# Side-chain recognition between a minibinder and YopT

The target was the SPbeta prophage-derived uncharacterized protein YopT of Bacillus subtilis: MAGYLNNIALNLEIVLKNKADSPEVSETLVTRICENLLLSKEVSFLKADGSVENFKLSDMEYEITNTEELPE

The starting design was an 89-residue minibinder: MYLTYFTMSISAEEGPVDEEKVKMVLKQMEKDVGEPKGIEQVFVFAWERGGYQYFFVIALDKDDDAAEYEAKYDKDDNFIESIIYATLN

In silico complex, binder last:
Amino acid sequence: MAGYLNNIALNLEIVLKNKADSPEVSETLVTRICENLLLSKEVSFLKADGSVENFKLSDMEYEITNTEELPE
Amino acid sequence: MYLTYFTMSISAEEGPVDEEKVKMVLKQMEKDVGEPKGIEQVFVFAWERGGYQYFFVIALDKDDDAAEYEAKYDKDDNFIESIIYATLN
Repeated sequence: MAGYLNNIALNLEIVLKNKADSPEVSETLVTRICENLLLSKEVSFLKADGSVENFKLSDMEYEITNTEELPE
Repeated sequence: MYLTYFTMSISAEEGPVDEEKVKMVLKQMEKDVGEPKGIEQVFVFAWERGGYQYFFVIALDKDDDAAEYEAKYDKDDNFIESIIYATLN
């Protein structure tokens, strides 16, 4: 039995702000968050028109790209 | 304080919508952070671990700046705690 599949591919750039003693600690904290996000089985996407789409995740990858220090 | 950027590549299939849980999480976010303005897109990620439900909300404005919020609930949908990572307002 075959079902219909509406596959999507999403590329998101995301920024996490955190209190850390160094950029290395900041990236470690973000890595932990990303590893938890990899456990996700579903993502819901809410559009500006109020519609909601839900997706079952089949694959997810992340890459930490940059860390910046914020002024006090 | 530091900003750490990451990209996420997601492959997914359309599935059933649990709008009640999405509404629950967004209502909790509004209570904790306030209503964000200018939001164009919202993503709500959901996972389960150790008998708890977790939600991570990414809300993007027109410039792709994000509010980021995590919420933890028990299996009966009772709110336990949240973490606010970033706000727009």

At the site, the binder's first strand lay between two target strands, pairing through its backbone with target residues 6–18 on one side and 54–70 on the other. Its second strand paired with the target around residues 41–46, and its sheet met a target helix bearing Val30, Ile33 and Leu37.

All structures and binding changes were predicted by computation, and none was confirmed by measurement. Each trial mutated the best binder so far, called the template.

## 1. Positions 1 and 8

The mutation set methionine 1 to alanine and methionine 8 to tyrosine was predicted to underperform the template. Binder Ala1 lost target Lys17 and Lys19. Binder Tyr8 stayed against target Leu37 and Met60, reached Tyr62 and hydrogen-bonded to the Leu37 backbone. Despite these additions, a bulky polar ring may have suited this hydrophobic site poorly.

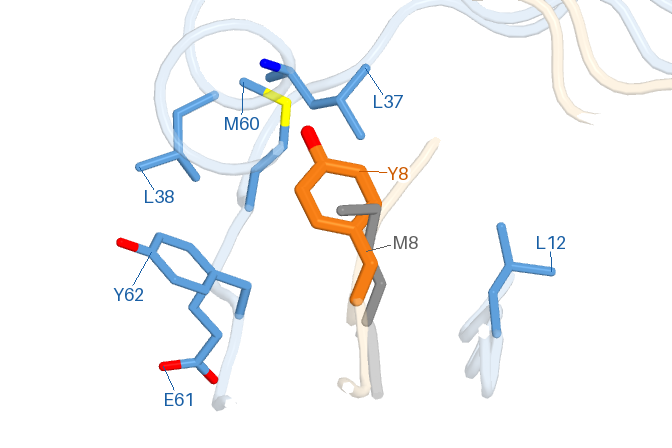
Methionine 8 to tyrosine near target Leu37, Met60 and Tyr62, with the old side chain gray, the new one orange and target residues blue. In every panel, a dashed line is a polar contact in that particular model; the text goes by what most predictions agree on, which may be fewer bonds.

## 2. Positions 12 and 43

When alanine 12 to histidine and phenylalanine 43 to tyrosine were introduced, the computed verdict for binding was impairment. At binder position 12, backbone pairing moved from target Ile8 to Asn7, while position 43 kept its hydrophobic neighbours. Either mutation could have buried a polar group unfavorably.

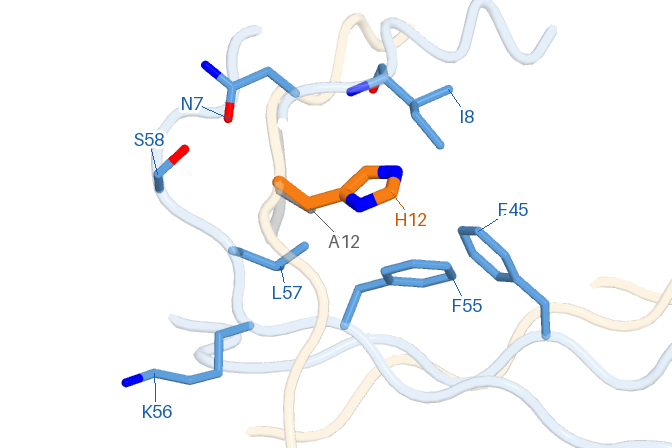
Alanine 12 to histidine among target Asn7, Ile8, Phe45 and Phe55.

## 3. Positions 2, 3 and 9

Carrying tyrosine 2 to arginine, leucine 3 to tyrosine and serine 9 to valine, the binder was predicted to attach less firmly. The pose shifted: binder Arg2 paired with target Leu16 instead of Asn18, and the other mutated residues also changed partners. A salt bridge to target Glu27 apparently could not offset the slipped strand register.

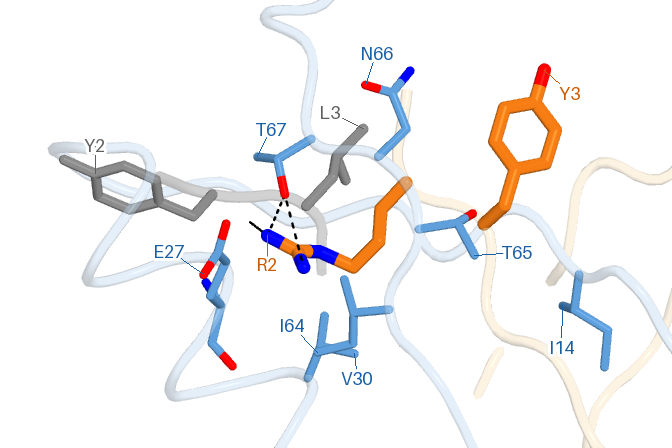
Tyrosine 2 to arginine and leucine 3 to tyrosine near target Glu27, Thr65 and Thr67, with the old binder laid onto the new pose.

## 4. Positions 9 and 11

For the serine 9 to tyrosine and serine 11 to histidine variant, predicted binding strength stayed about level. Binder Tyr9 lay against target Asn11 and Glu61, giving up serine's hydrogen bond to Asn11, and binder His11 touched target Ala9. Both kept their backbone pairing, which may explain the tolerance.

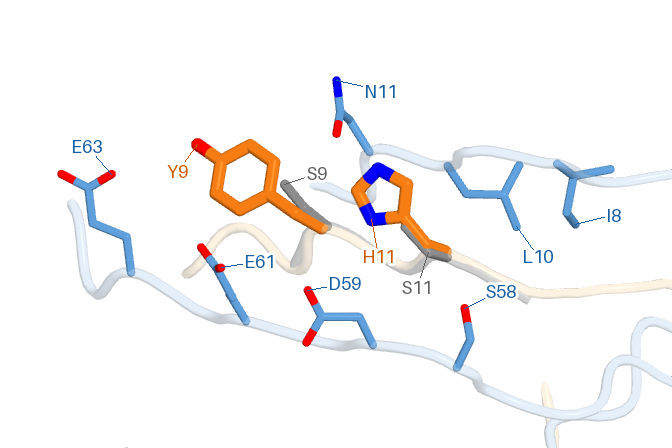
Serine 9 to tyrosine and serine 11 to histidine near target Asn11, Asp59 and Glu61.

## 5. Positions 2, 46 and 47

Together, tyrosine 2 to histidine, alanine 46 to leucine and tryptophan 47 to glutamine roughly matched the template in the prediction. Binder His2 and Gln47 hydrogen-bonded to the target backbone at Ala20 and Asn36, respectively, and binder Leu46 leaned on target Glu42. These gains may have balanced the loss of tryptophan's contact with target Leu37.

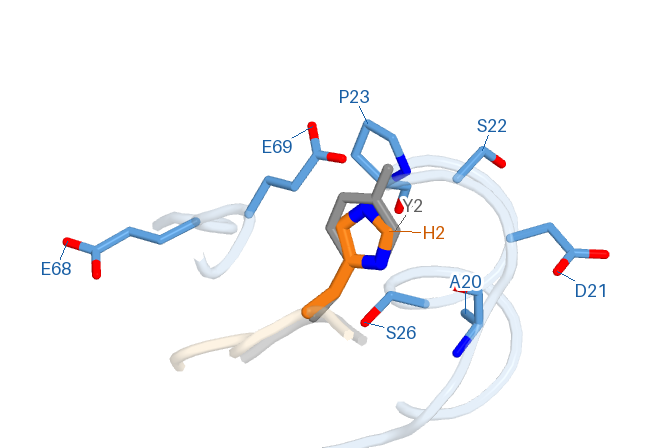
Tyrosine 2 to histidine near target Ala20, Pro23 and Ser26.

## 6. Position 1

With methionine 1 to alanine introduced alone, the computed verdict was essentially no change. The binder lost methionine's packing against target Lys17, Lys19 and Leu70 but kept the backbone bond to Leu70. This side chain thus seemed dispensable, implicating binder Tyr8 in trial 1.

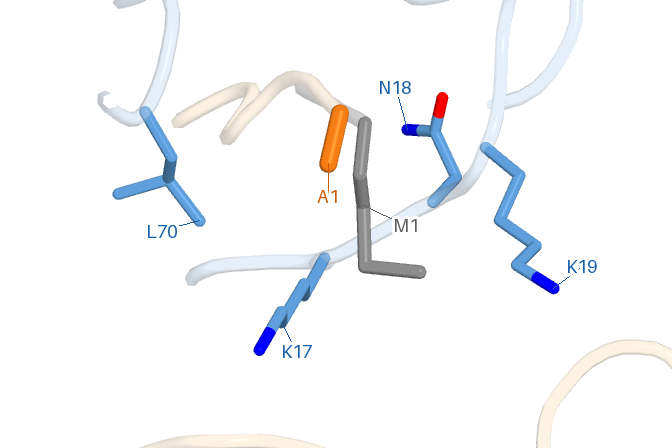
Methionine 1 to alanine near target Lys17, Lys19 and Leu70.

## 7. Positions 11 and 14

Carrying serine 11 to lysine and glutamate 14 to alanine, the binder was expected to attach about as firmly. Binder Lys11 reproduced serine's contacts with target Ser58 and Asp59. Binder Ala14 kept its backbone pairing with target Asn6 but lost the side-chain hydrogen bond. The mutations could have been neutral or offsetting.

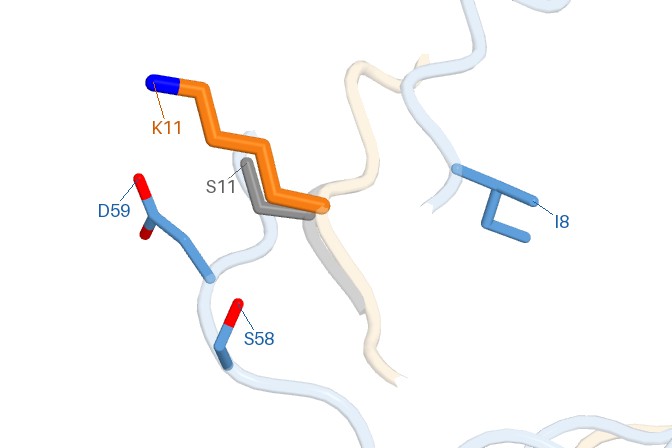
Serine 11 to lysine near target Ser58 and Asp59.

## 8. Position 47

For the tryptophan 47 to leucine variant, modelled binding strength persisted. Leucine left target Asn36 and Leu37, kept Leu39 and gained Ser40, suggesting that this end of the helix did not require a large aromatic ring.

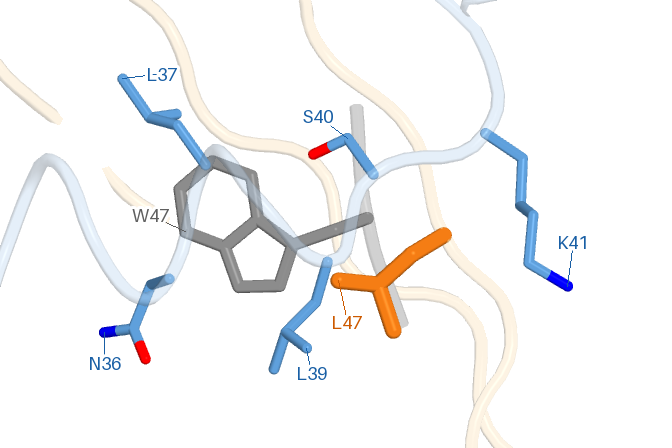
Tryptophan 47 to leucine near target Asn36, Leu39 and Ser40.

## 9. Positions 8 and 65

The pair methionine 8 to leucine and aspartate 65 to glutamate was predicted to outperform the template and was carried forward. Binder Leu8 kept target Leu37 and exchanged Met60 for Ile14, while binder position 65 had no persistent target contact before or after. The less flexible leucine may have fitted these aliphatic neighbours well, but neither mutation was tested alone.

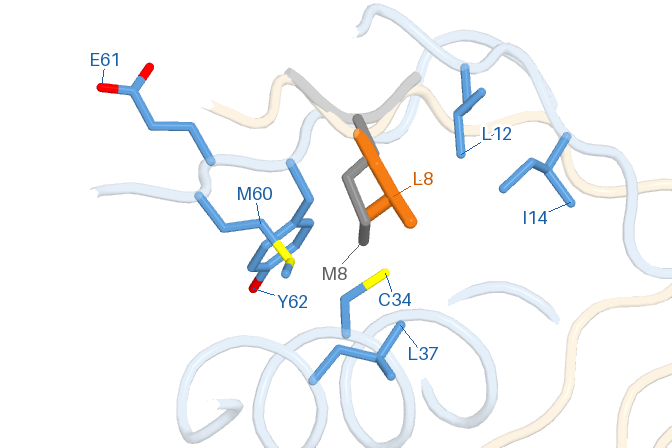
Methionine 8 to leucine among target Ile14, Leu37 and Met60.

## 10. Position 11

When serine 11 to lysine was introduced alone, the computed verdict was improvement, and the variant became the template. Lysine kept the backbone bonds and rested against target Asp59, which serine had ceased to do. Opposite charges may have helped, although no salt bridge appeared. In trial 7, the accompanying mutation or the earlier template could have masked the benefit.

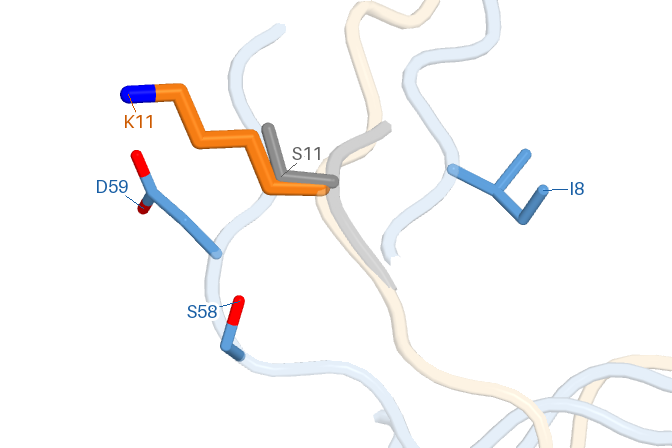
Serine 11 to lysine beside target Ile8, Ser58 and Asp59.

## 11. Positions 11 and 13

Carrying lysine 11 to valine and glutamate 13 to tyrosine, the binder was predicted to hold less firmly. Binder Val11 lost the packing against target Asp59, while binder Tyr13 gained target Asn7 and Ser58. Removing lysine plausibly contributed, though tyrosine's effect was not separated.

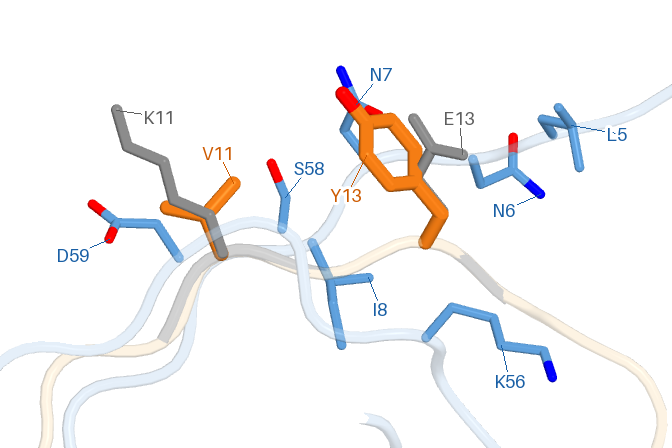
Lysine 11 to valine and glutamate 13 to tyrosine near target Asn7, Ser58 and Asp59.

## 12. Positions 6 and 47

For the phenylalanine 6 to leucine and tryptophan 47 to arginine variant, predicted binding strength changed little. Binder Leu6 traded target Val30 for Leu16 and retained Ile14, Cys34 and Ile64, so a smaller hydrophobic residue seemed adequate. Binder Arg47 kept target Leu39 but lost Asn36.

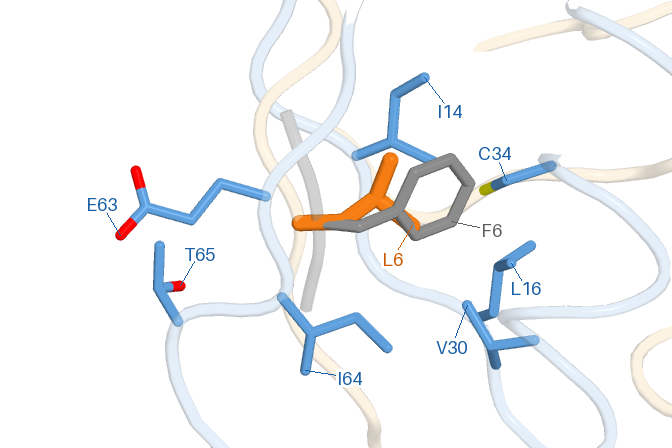
Phenylalanine 6 to leucine among target Ile14, Leu16, Cys34 and Ile64.

## 13. Positions 56, 64 and 68

The set phenylalanine 56 to methionine, aspartate 64 to asparagine and glutamate 68 to isoleucine was predicted to outperform the template and was retained. Binder Met56 still met target Ile33 and Leu37. Where aspartate had only grazed target Val15, binder Asn64 paired with it and hydrogen-bonded to the backbone of target Glu13. Binder Ile68 kept target Leu16 and added Ile33. Removing negative charges beside a glutamate and a hydrophobic patch probably helped, but the individual contributions were unresolved.

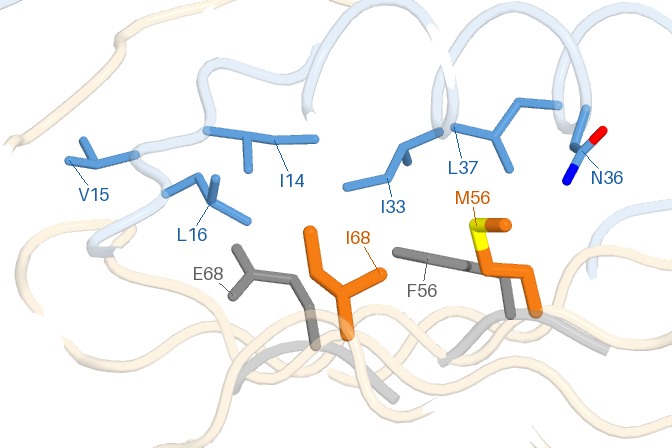
Phenylalanine 56 to methionine and glutamate 68 to isoleucine near target Leu16, Ile33 and Leu37.

## 14. Positions 4, 12 and 14

When threonine 4 to histidine, alanine 12 to tyrosine and glutamate 14 to isoleucine were introduced, the computed verdict was severe impairment. Binder His4 and Tyr12 kept their predecessors' partners, but binder Ile14 lost backbone pairing with target Asn6, and binder Met1 lost target residues 17–19. The larger rings may have strained the strand, although the contacts did not fully explain so large a decline.

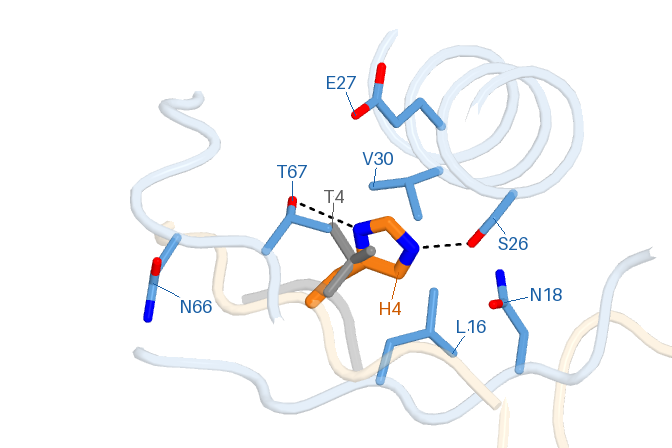
Threonine 4 to histidine among target Ser26, Val30 and Thr67.

## 15. Position 56

Carrying methionine 56 to isoleucine, the binder was expected to attach with similar firmness. Isoleucine kept target Leu37 and lost Ile33, perhaps cheaply because other binder residues also covered it.

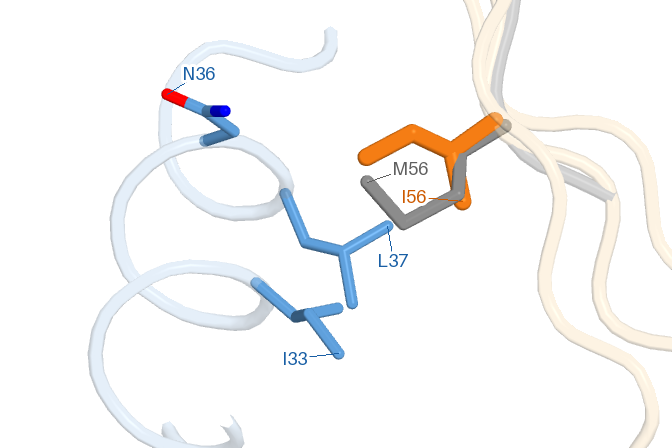
Methionine 56 to isoleucine near target Ile33 and Leu37.

## 16. Positions 3, 10 and 14

For the leucine 3 to alanine, isoleucine 10 to methionine and glutamate 14 to methionine variant, computed binding strength held roughly steady. Binder Ala3 lost target Val15 and Lys17, whereas binder Met10 added packing with target Leu10 and Leu12. Binder Met14 lost its pairing with target Asn6 but touched Leu5 and Glu53. Gains may have cancelled losses, and the Asn6 pairing alone seemed unlikely to explain trial 14.

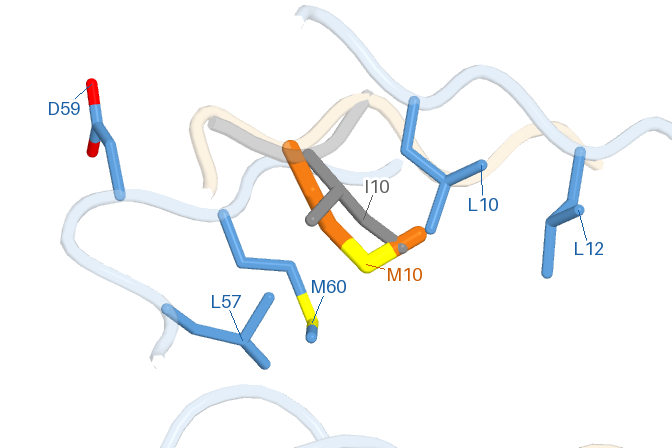
Isoleucine 10 to methionine among target Leu10, Leu12, Leu57 and Met60.

## 17. Positions 8 and 12

The pair leucine 8 to methionine and alanine 12 to glycine approximately matched the template in the prediction. Binder Met8 exchanged packing with target Leu12 for Met60, and binder Gly12 kept only its backbone pairing with target Ile8. Position 12 seemed to tolerate shrinking, and leucine's role in trial 9 remained uncertain.

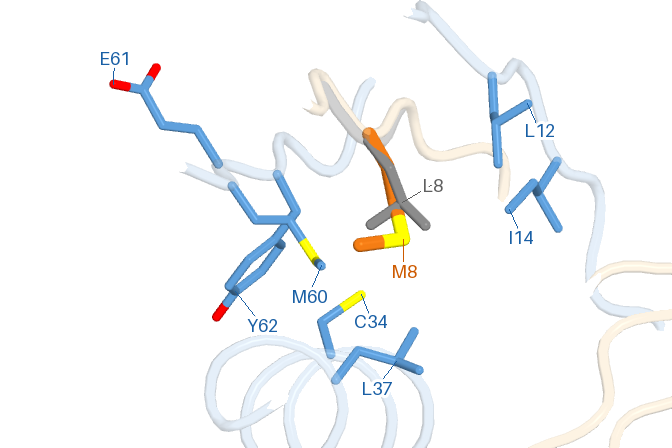
Leucine 8 to methionine among target Leu12, Leu37 and Met60.

## 18. Positions 46, 52 and 64

With alanine 46 to phenylalanine, tyrosine 52 to asparagine and asparagine 64 to glycine introduced, the computed verdict was little change. Binder Phe46 added packing against target Lys41 and Glu42, possibly compensating for binder Gly64, which lost target Glu13 but still paired with Val15. Binder position 52 made no lasting target contact.

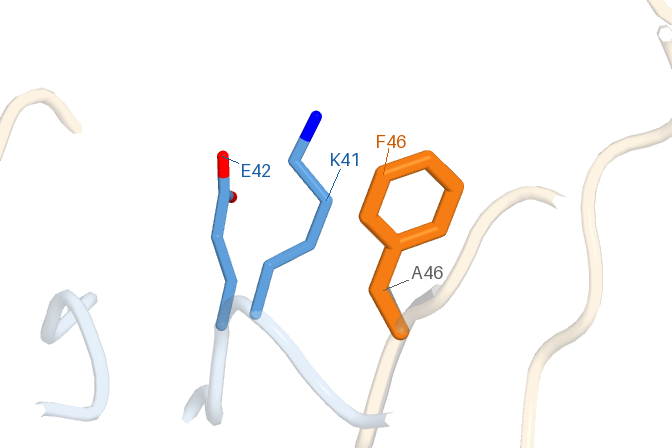
Alanine 46 to phenylalanine beside target Lys41 and Glu42.

## What the predictions favored

The best design came from trial 13 and was predicted to be far better than the start. It carried the new residues Leu8, Lys11, Met56, Asn64, Glu65 and Ile68, and in its model binder Glu65 formed a salt bridge with target Lys17.

Its sequence was: MYLTYFTLSIKAEEGPVDEEKVKMVLKQMEKDVGEPKGIEQVFVFAWERGGYQYFMVIALDKDNEAAIYEAKYDKDDNFIESIIYATLN

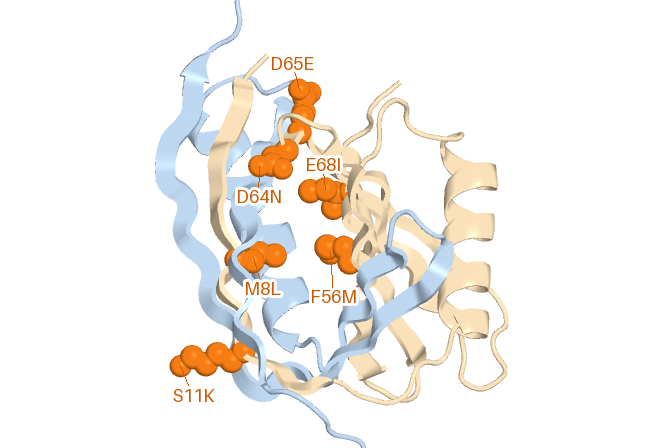
The final complex, with the target pale blue, the binder pale orange and side chains that differ from the start as orange spheres.

The predictions favored a binder whose first strand paired in register along both edges, supported by its second and fourth strands. Hydrophobic side chains at binder positions 6, 8 and 10 suited the target's nonpolar interior, as those at 56 and 68 suited the patch around target Ile33. The best design also kept threonine at 4 and a small residue at 12, and had a neutral residue at 64. Lysine at 11, beside target Asp59, was the only mutation to improve predicted binding by itself.

Binder positions 1, 46 and 47 tolerated varied side chains. Although the evidence came from combined mutations, the predictions argued against tyrosine at 8, bulky rings at 12 and possibly 4, and changes that moved the first strand out of register.